Substitutions in a nanobody against Nesoprosopis ejaculatory bulb-specific protein 3-like

This mostly helical site on ejaculatory bulb-specific protein 3-like from Nesoprosopis posed a mixed chemical problem. Phenylalanine, methionine and valine lay among asparagines, glutamines and arginines, so a binder had to cover greasy surface without leaving polar groups short of hydrogen bonds. No binder here was made or assayed; all structures and outcomes were computed.

Target sequence: MRCYIVLLTLSLLACTYAQDRYSDRYDNIDILSILGNEQQRNEYYNCLMGMGPCVTEAQNYFKGIFPEMITTNCRKCTPRQNVYLFMVQNWYQRNQPERWTALVNRMNSIQQQSQPSGT

Starting nanobody, numbered sequentially along the chain: QVQLQESGGGLVQAGGSLRLSCAASGTSFSSYDFGWYRQAPGKERELVAGILRGGDTFYADSVKSRFTISRDNAKNTVYLQMNSLKPEDTAVYYCAAIRPASPNAMYWGQGTQVTVSS

The two are predicted to dock like this:
């Protein structure tokens, strides 16, 4: 946790904590519409799994952060991204639970490969 | 490992209100996210409202401003306050608990019937 002193006025010193959170740049996606559309849903899934191309900037962005999102229980997520994870997990566990398990396992594998091995 | 029991359903006139309760038993209530879902005859079960373990809430557009989800960690209970009810809100309402980012962590209650007559 980092503390930055931000001078907002000459009469006030405020200490604000810079939160280590993901960018909110793509927090405007319509996650329910994506999940309800088989083609868009599969496009995202295949992008995240490395089984197909990531065709939008949002897809590329979420592919980059999703392994850490899963393995840290969304520690760095914005409030909107926490909702996204809830809705994605909810849809897959209800409709295609084996695909959810495969996705979680893939994310754990990717994150383990990106860290120094001590064991 | 969490068990859920819904209550508070019934028959109500259009424009009326109901408050649904979802009592959770088991451990770690505060570590779960919760959702209220509904399933009308012939339709798929849909998410109506959710409340995350940190207290943030979200709603389906069809119920926004009319429904309010809340949780009381001291009572291990999730609530759905439903105001300005419409016949289209008629459905079985289910509570679900979700352990975030876990492969097998979604638990359902048995449901409670809500019927809104015109």

In the starting model, binder D33, L47, L52, F58 and I98 surrounded target F86, while CDR3 ran past target Q89 and Q93. Each candidate was compared with the parent sequence, meaning the best design up to that point.

(1) M106Y, in the binder's CDR3, was predicted to disfavor binding and was dropped. Methionine had rested against target N90, Q93 and R94, whereas the tyrosine variant could not be placed reliably. A rigid ring may have fitted this surface less readily than a flexible chain.

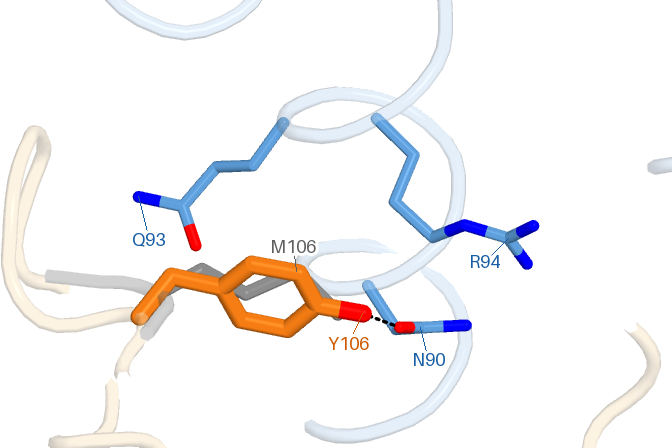
M106Y beside target N90, Q93 and R94, with the old side chain gray, the new one orange and target residues blue. Only one of the repeated predictions is pictured each time, with dashes for its possible hydrogen bonds; the text follows the consensus of the predictions, so the two can differ.

(2) Carrying R99L in CDR3, the binder was expected to attach less firmly, so the parent sequence stayed. Arginine had hydrogen-bonded to target Q89 through its backbone. Leucine could in principle do the same, and with its placement uncertain, the contacts did not explain the loss.

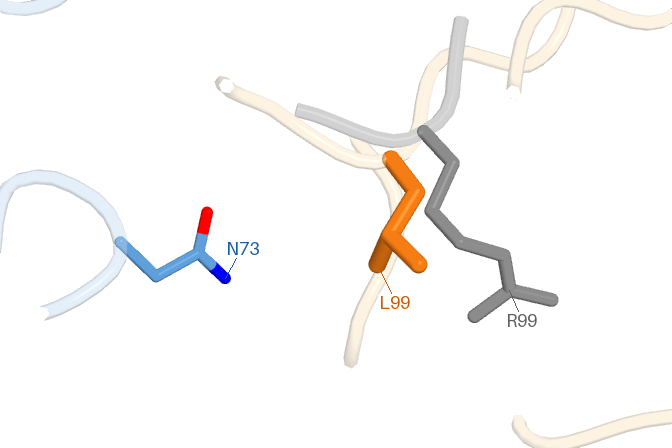
R99L beside target N73.

(3) The predicted affinity with N104R trailed that of the parent sequence. This CDR3 asparagine had only grazed target Q93. A long, positive side chain may have been hard to accommodate there, though no dependable model emerged to show it.

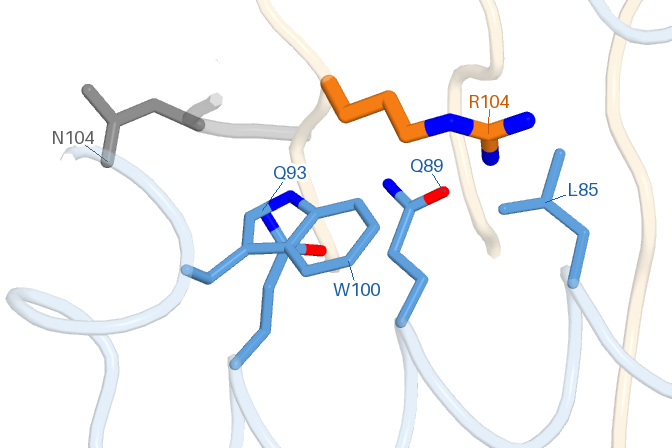
N104R overlaid on the parent's pose, with target L85, Q89, Q93 and W100.

(4) For M106S, computed affinity went down, and methionine stayed. The binding geometry was unresolved, but serine probably lacked the reach to cover target N90, Q93 and R94. Together with the tyrosine result, this suggested a preference for a long, flexible, nonpolar chain.

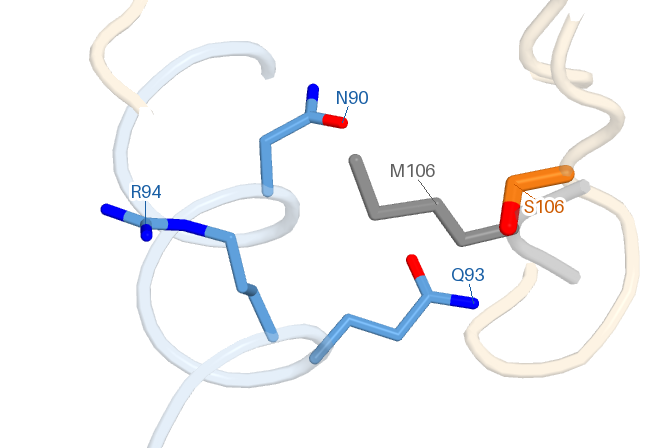
M106S beside target N90, Q93 and R94.

(5) After S102L, the binder was predicted to bind more loosely, and the substitution was discarded. The backbone of this CDR3 serine had hydrogen-bonded to target Q89, Q93 and W100. Leucine's bulk may have hindered that close approach, although its own position was uncertain.

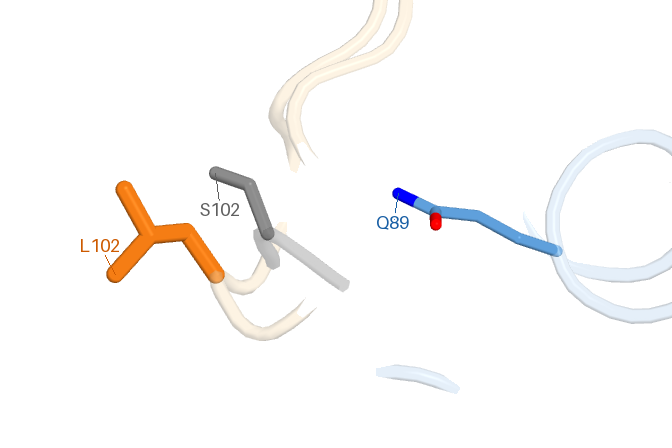
S102L beside target Q89.

(6) With D33E+G35D+I98T+P103R, modelled binding deteriorated versus the parent sequence. In CDR1, D33 had packed against target F86 and G35 had brushed it. In CDR3, I98 had covered target F86 and Q89, and P103 had met target Q93 and V104. No trustworthy complex resulted. Extra polarity around the phenyl ring was one plausible cost, but no single substitution could be blamed.

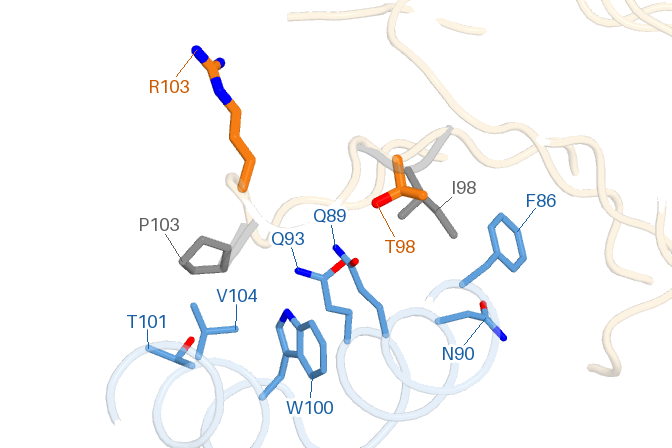
P103R and I98T overlaid on the parent's pose, with target F86, Q89, N90, Q93, W100, T101 and V104.

(7) D33S+F58L+A101T+S102L, spread over all three CDRs, was predicted to disfavor binding. Binder F58 had covered target V83, F86 and M87, and binder A101 had sat against target I70. The new contacts could not be established. S102L had already fared poorly alone and may have contributed here.

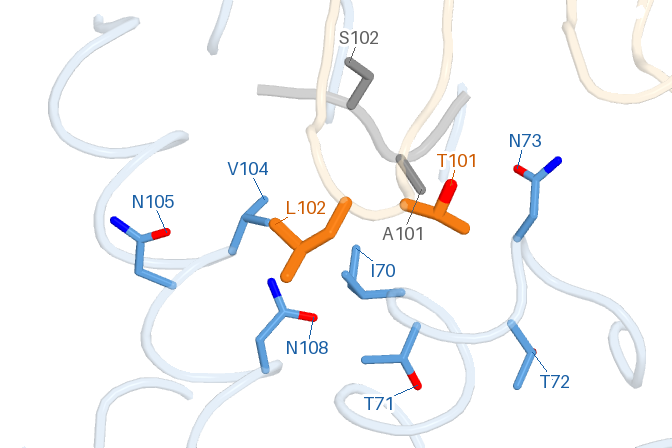
A101T and S102L with target I70, T71, T72, N73, V104, N105 and N108.

(8) Carrying A101H, the binder was expected to attach less firmly, leaving the starting design as the parent sequence. Alanine had touched target I70 while its backbone bonded to target Q89. The variant had no convincing placement; an imidazole ring may have been too large for this part of CDR3.

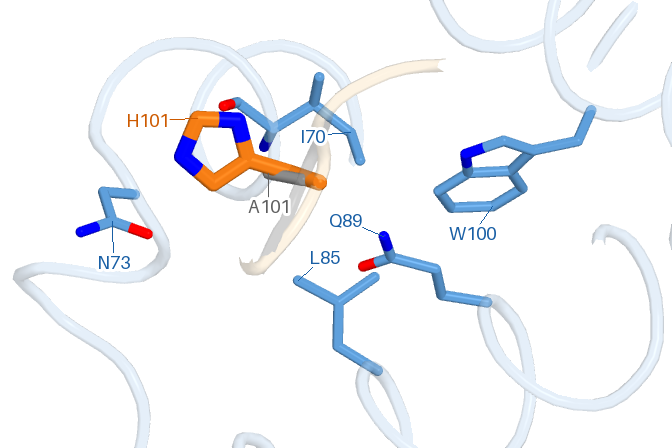
A101H with target I70, N73, L85, Q89 and W100.

(9) The predicted affinity conferred by L52T, in CDR2, exceeded that of the parent sequence, and it was carried forward. Threonine kept leucine's contacts with target N82 and V83 but gave up F86. Binder D56 gained packing against target P79, binder F58 traded target F86 for L32, and binder R45 lost its packing against target R94. A shorter chain offering both hydroxyl and methyl groups may have suited the adjoining asparagine and valine.

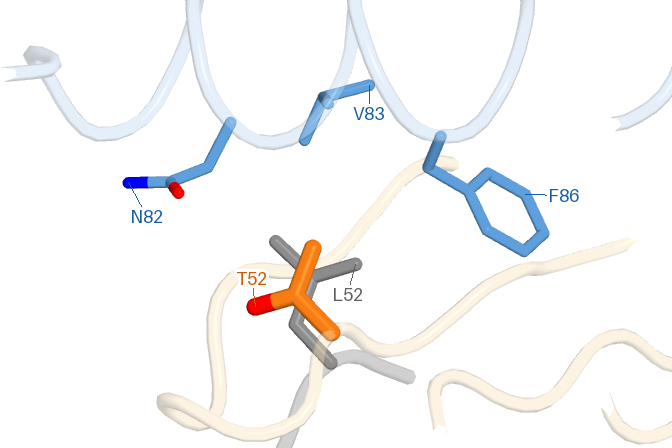
L52T beside target N82, V83 and F86.

(10) For N104D, computed affinity went up, and the substitution was kept. Asparagine had only skimmed target Q93 and T101, whereas aspartate bonded to Q93 through its backbone. Since the carboxylate did not make that bond, the benefit may have come from loop positioning or from charge, which would also fit arginine's poor showing here.

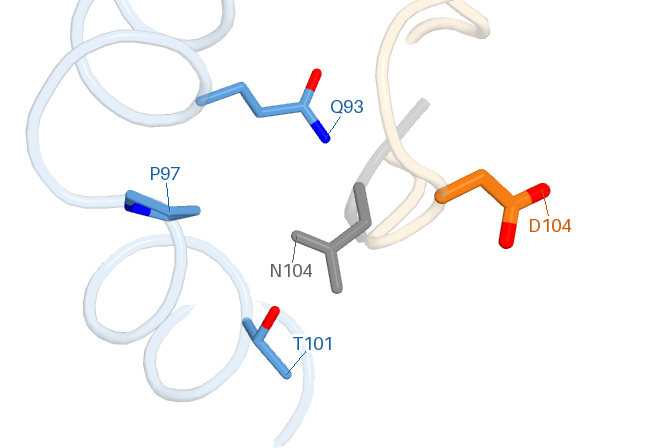
N104D with target Q93, P97 and T101.

(11) After D33A, the binder was predicted to bind more tightly and became the parent sequence. Both residues packed against target F86, and framework L47 regained a contact with target M87. A carboxylate is costly to strip of water, so a methyl group was probably the better neighbor for a phenyl ring.

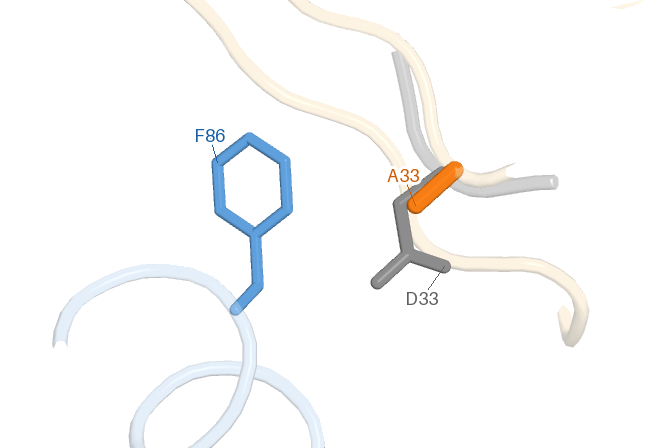
D33A beside target F86.

(12) With A33H+F34P+F58Y+D104Q, modelled binding deteriorated sharply. In the parent sequence, A33 had packed against target F86, F34 had grazed it, F58 had met target L32 and M87, and D104 had bonded to target Q93. The candidate could not be positioned with confidence. Proline may have disturbed the strand at the end of CDR1, but its effect was not isolated.

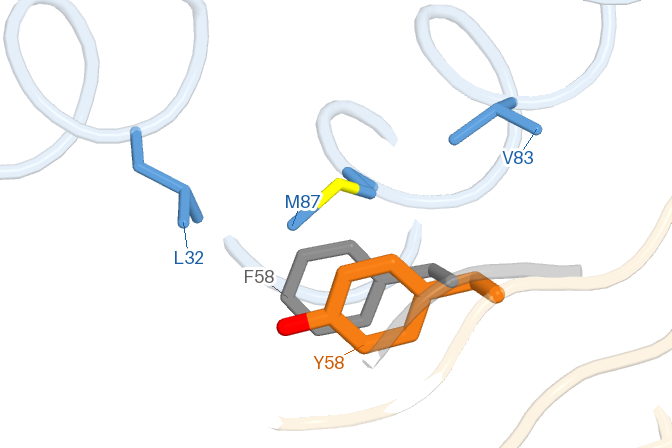
F58Y with target L32, V83 and M87.

(13) F58L+I98R+A101T+S102L was predicted to disfavor binding strongly and was dropped. Binder I98 had lain against target F86, Q89 and N90, while the backbones of A101 and S102 had bonded to target Q89. No reliable arrangement replaced these contacts. Charge beside the phenyl ring and crowding within CDR3 were both possible causes.

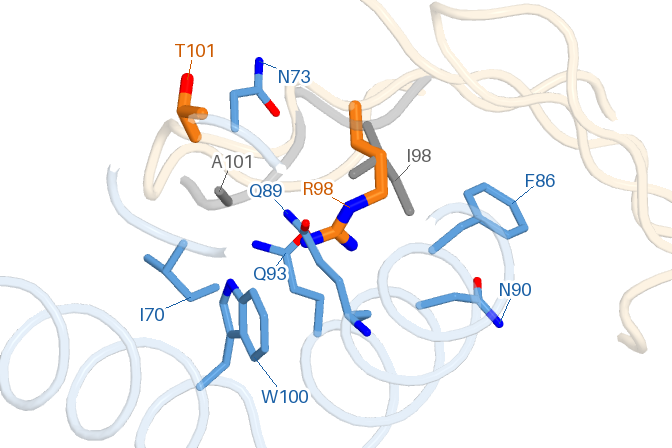
I98R and A101T overlaid on the parent's pose, with target I70, N73, F86, Q89, N90, Q93 and W100.

(14) Carrying I98L+R99L+A101S+A105G, all in CDR3, the binder was expected to attach more firmly, and all four were kept. L98 preserved isoleucine's contacts, and L99 added packing against target N73 while retaining its backbone bond to target Q89. S101 exchanged alanine's bond to Q89 for a backbone-to-backbone bond with target I70, packing against T71 and hydrogen bonds to N73. The backbone of G105 bonded to target Q89, where alanine had merely brushed Q93.

Elsewhere, binder P100 gained target N73 and L85, and F58 swapped target L32 for F86. Binder L47 lost target M87, and S102 lost its bond to Q89. CDR3 appeared to have resettled toward target N73, with no single substitution earning the credit. R99L had been unfavorable alone, so its effect probably depended on context or was outweighed.

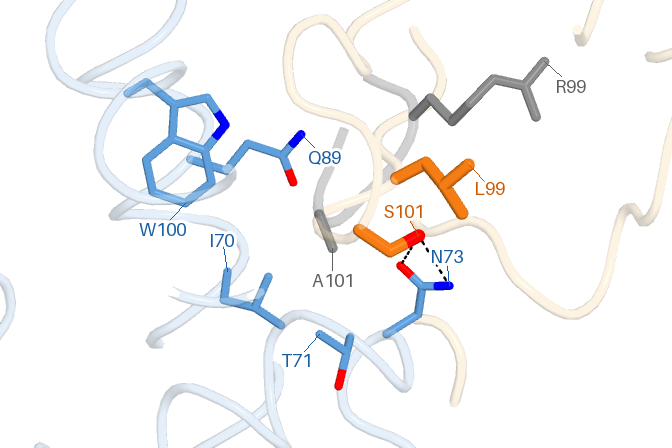
A101S and R99L with target I70, T71, N73, Q89 and W100.

(15) The predicted affinity with D56S roughly equalled that of the parent sequence, which was retained. This CDR2 aspartate had packed against target P79, whereas serine only skimmed P79 and V83. That contact apparently contributed little.

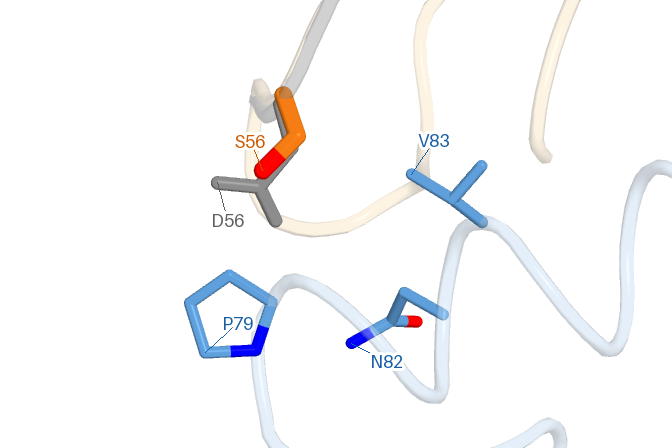
D56S with target P79, N82 and V83.

(16) For R53G+G54S+F58L+D104N, computed affinity was about flat, and the parent sequence stayed. G53 lost arginine's light contacts with target N73, C74, R75 and N82, while S54 gained a hydrogen bond to N82. L58 kept target F86 and M87 but lost V83. Binder N104 bonded to target T101, whereas D104 had by then only grazed target Q93. Gains and losses may have cancelled, or each may have been small.

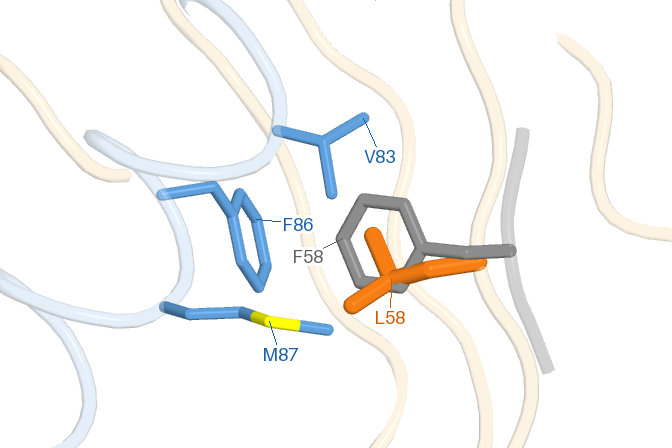
F58L with target V83, F86 and M87.

The best design overall was candidate 14, which carried D33A+L52T+I98L+R99L+A101S+N104D+A105G. Its predicted binding was far better than the starting design's, and its interface was modelled with confidence.

Final sequence: QVQLQESGGGLVQAGGSLRLSCAASGTSFSSYAFGWYRQAPGKERELVAGITRGGDTFYADSVKSRFTISRDNAKNTVYLQMNSLKPEDTAVYYCAALLPSSPDGMYWGQGTQVTVSS

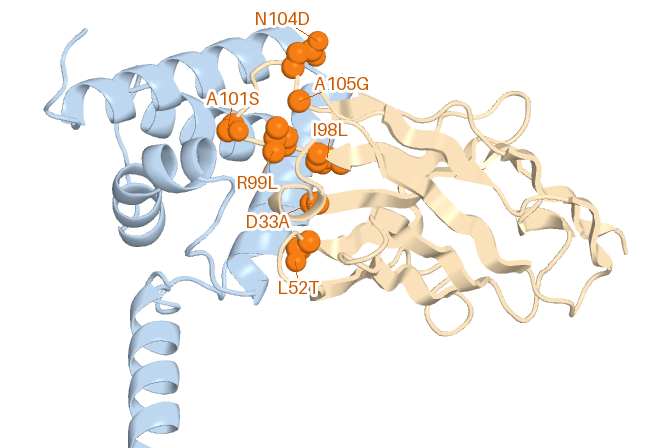
The final complex, with the target pale blue, the binder pale orange and side chains that differ from the start as orange spheres.

For this target, the predictions favored a nonpolar surround for target F86: alanine at binder position 33 and larger hydrophobic side chains at 47, 58 and 98. They preferred threonine to leucine at 52, facing target N82 and V83. Framework Y37 and R45 supplied hydrogen bonds to target N90 and R94, respectively.

In CDR3, they favored a loop whose backbone could reach target I70, N73, Q89 and Q93, with small residues at 101, 102 and 105 and flexible methionine at 106. Leucine at 99 was favored only in combination. Aspartate at 104 helped when introduced, though a later combination tolerated asparagine. The predictions argued against bulk at 101 or 102, arginine at 104, and tyrosine or serine at 106. Less certainly, because these came only in groups, they also disfavored proline at 34 and added charge or polarity around target F86.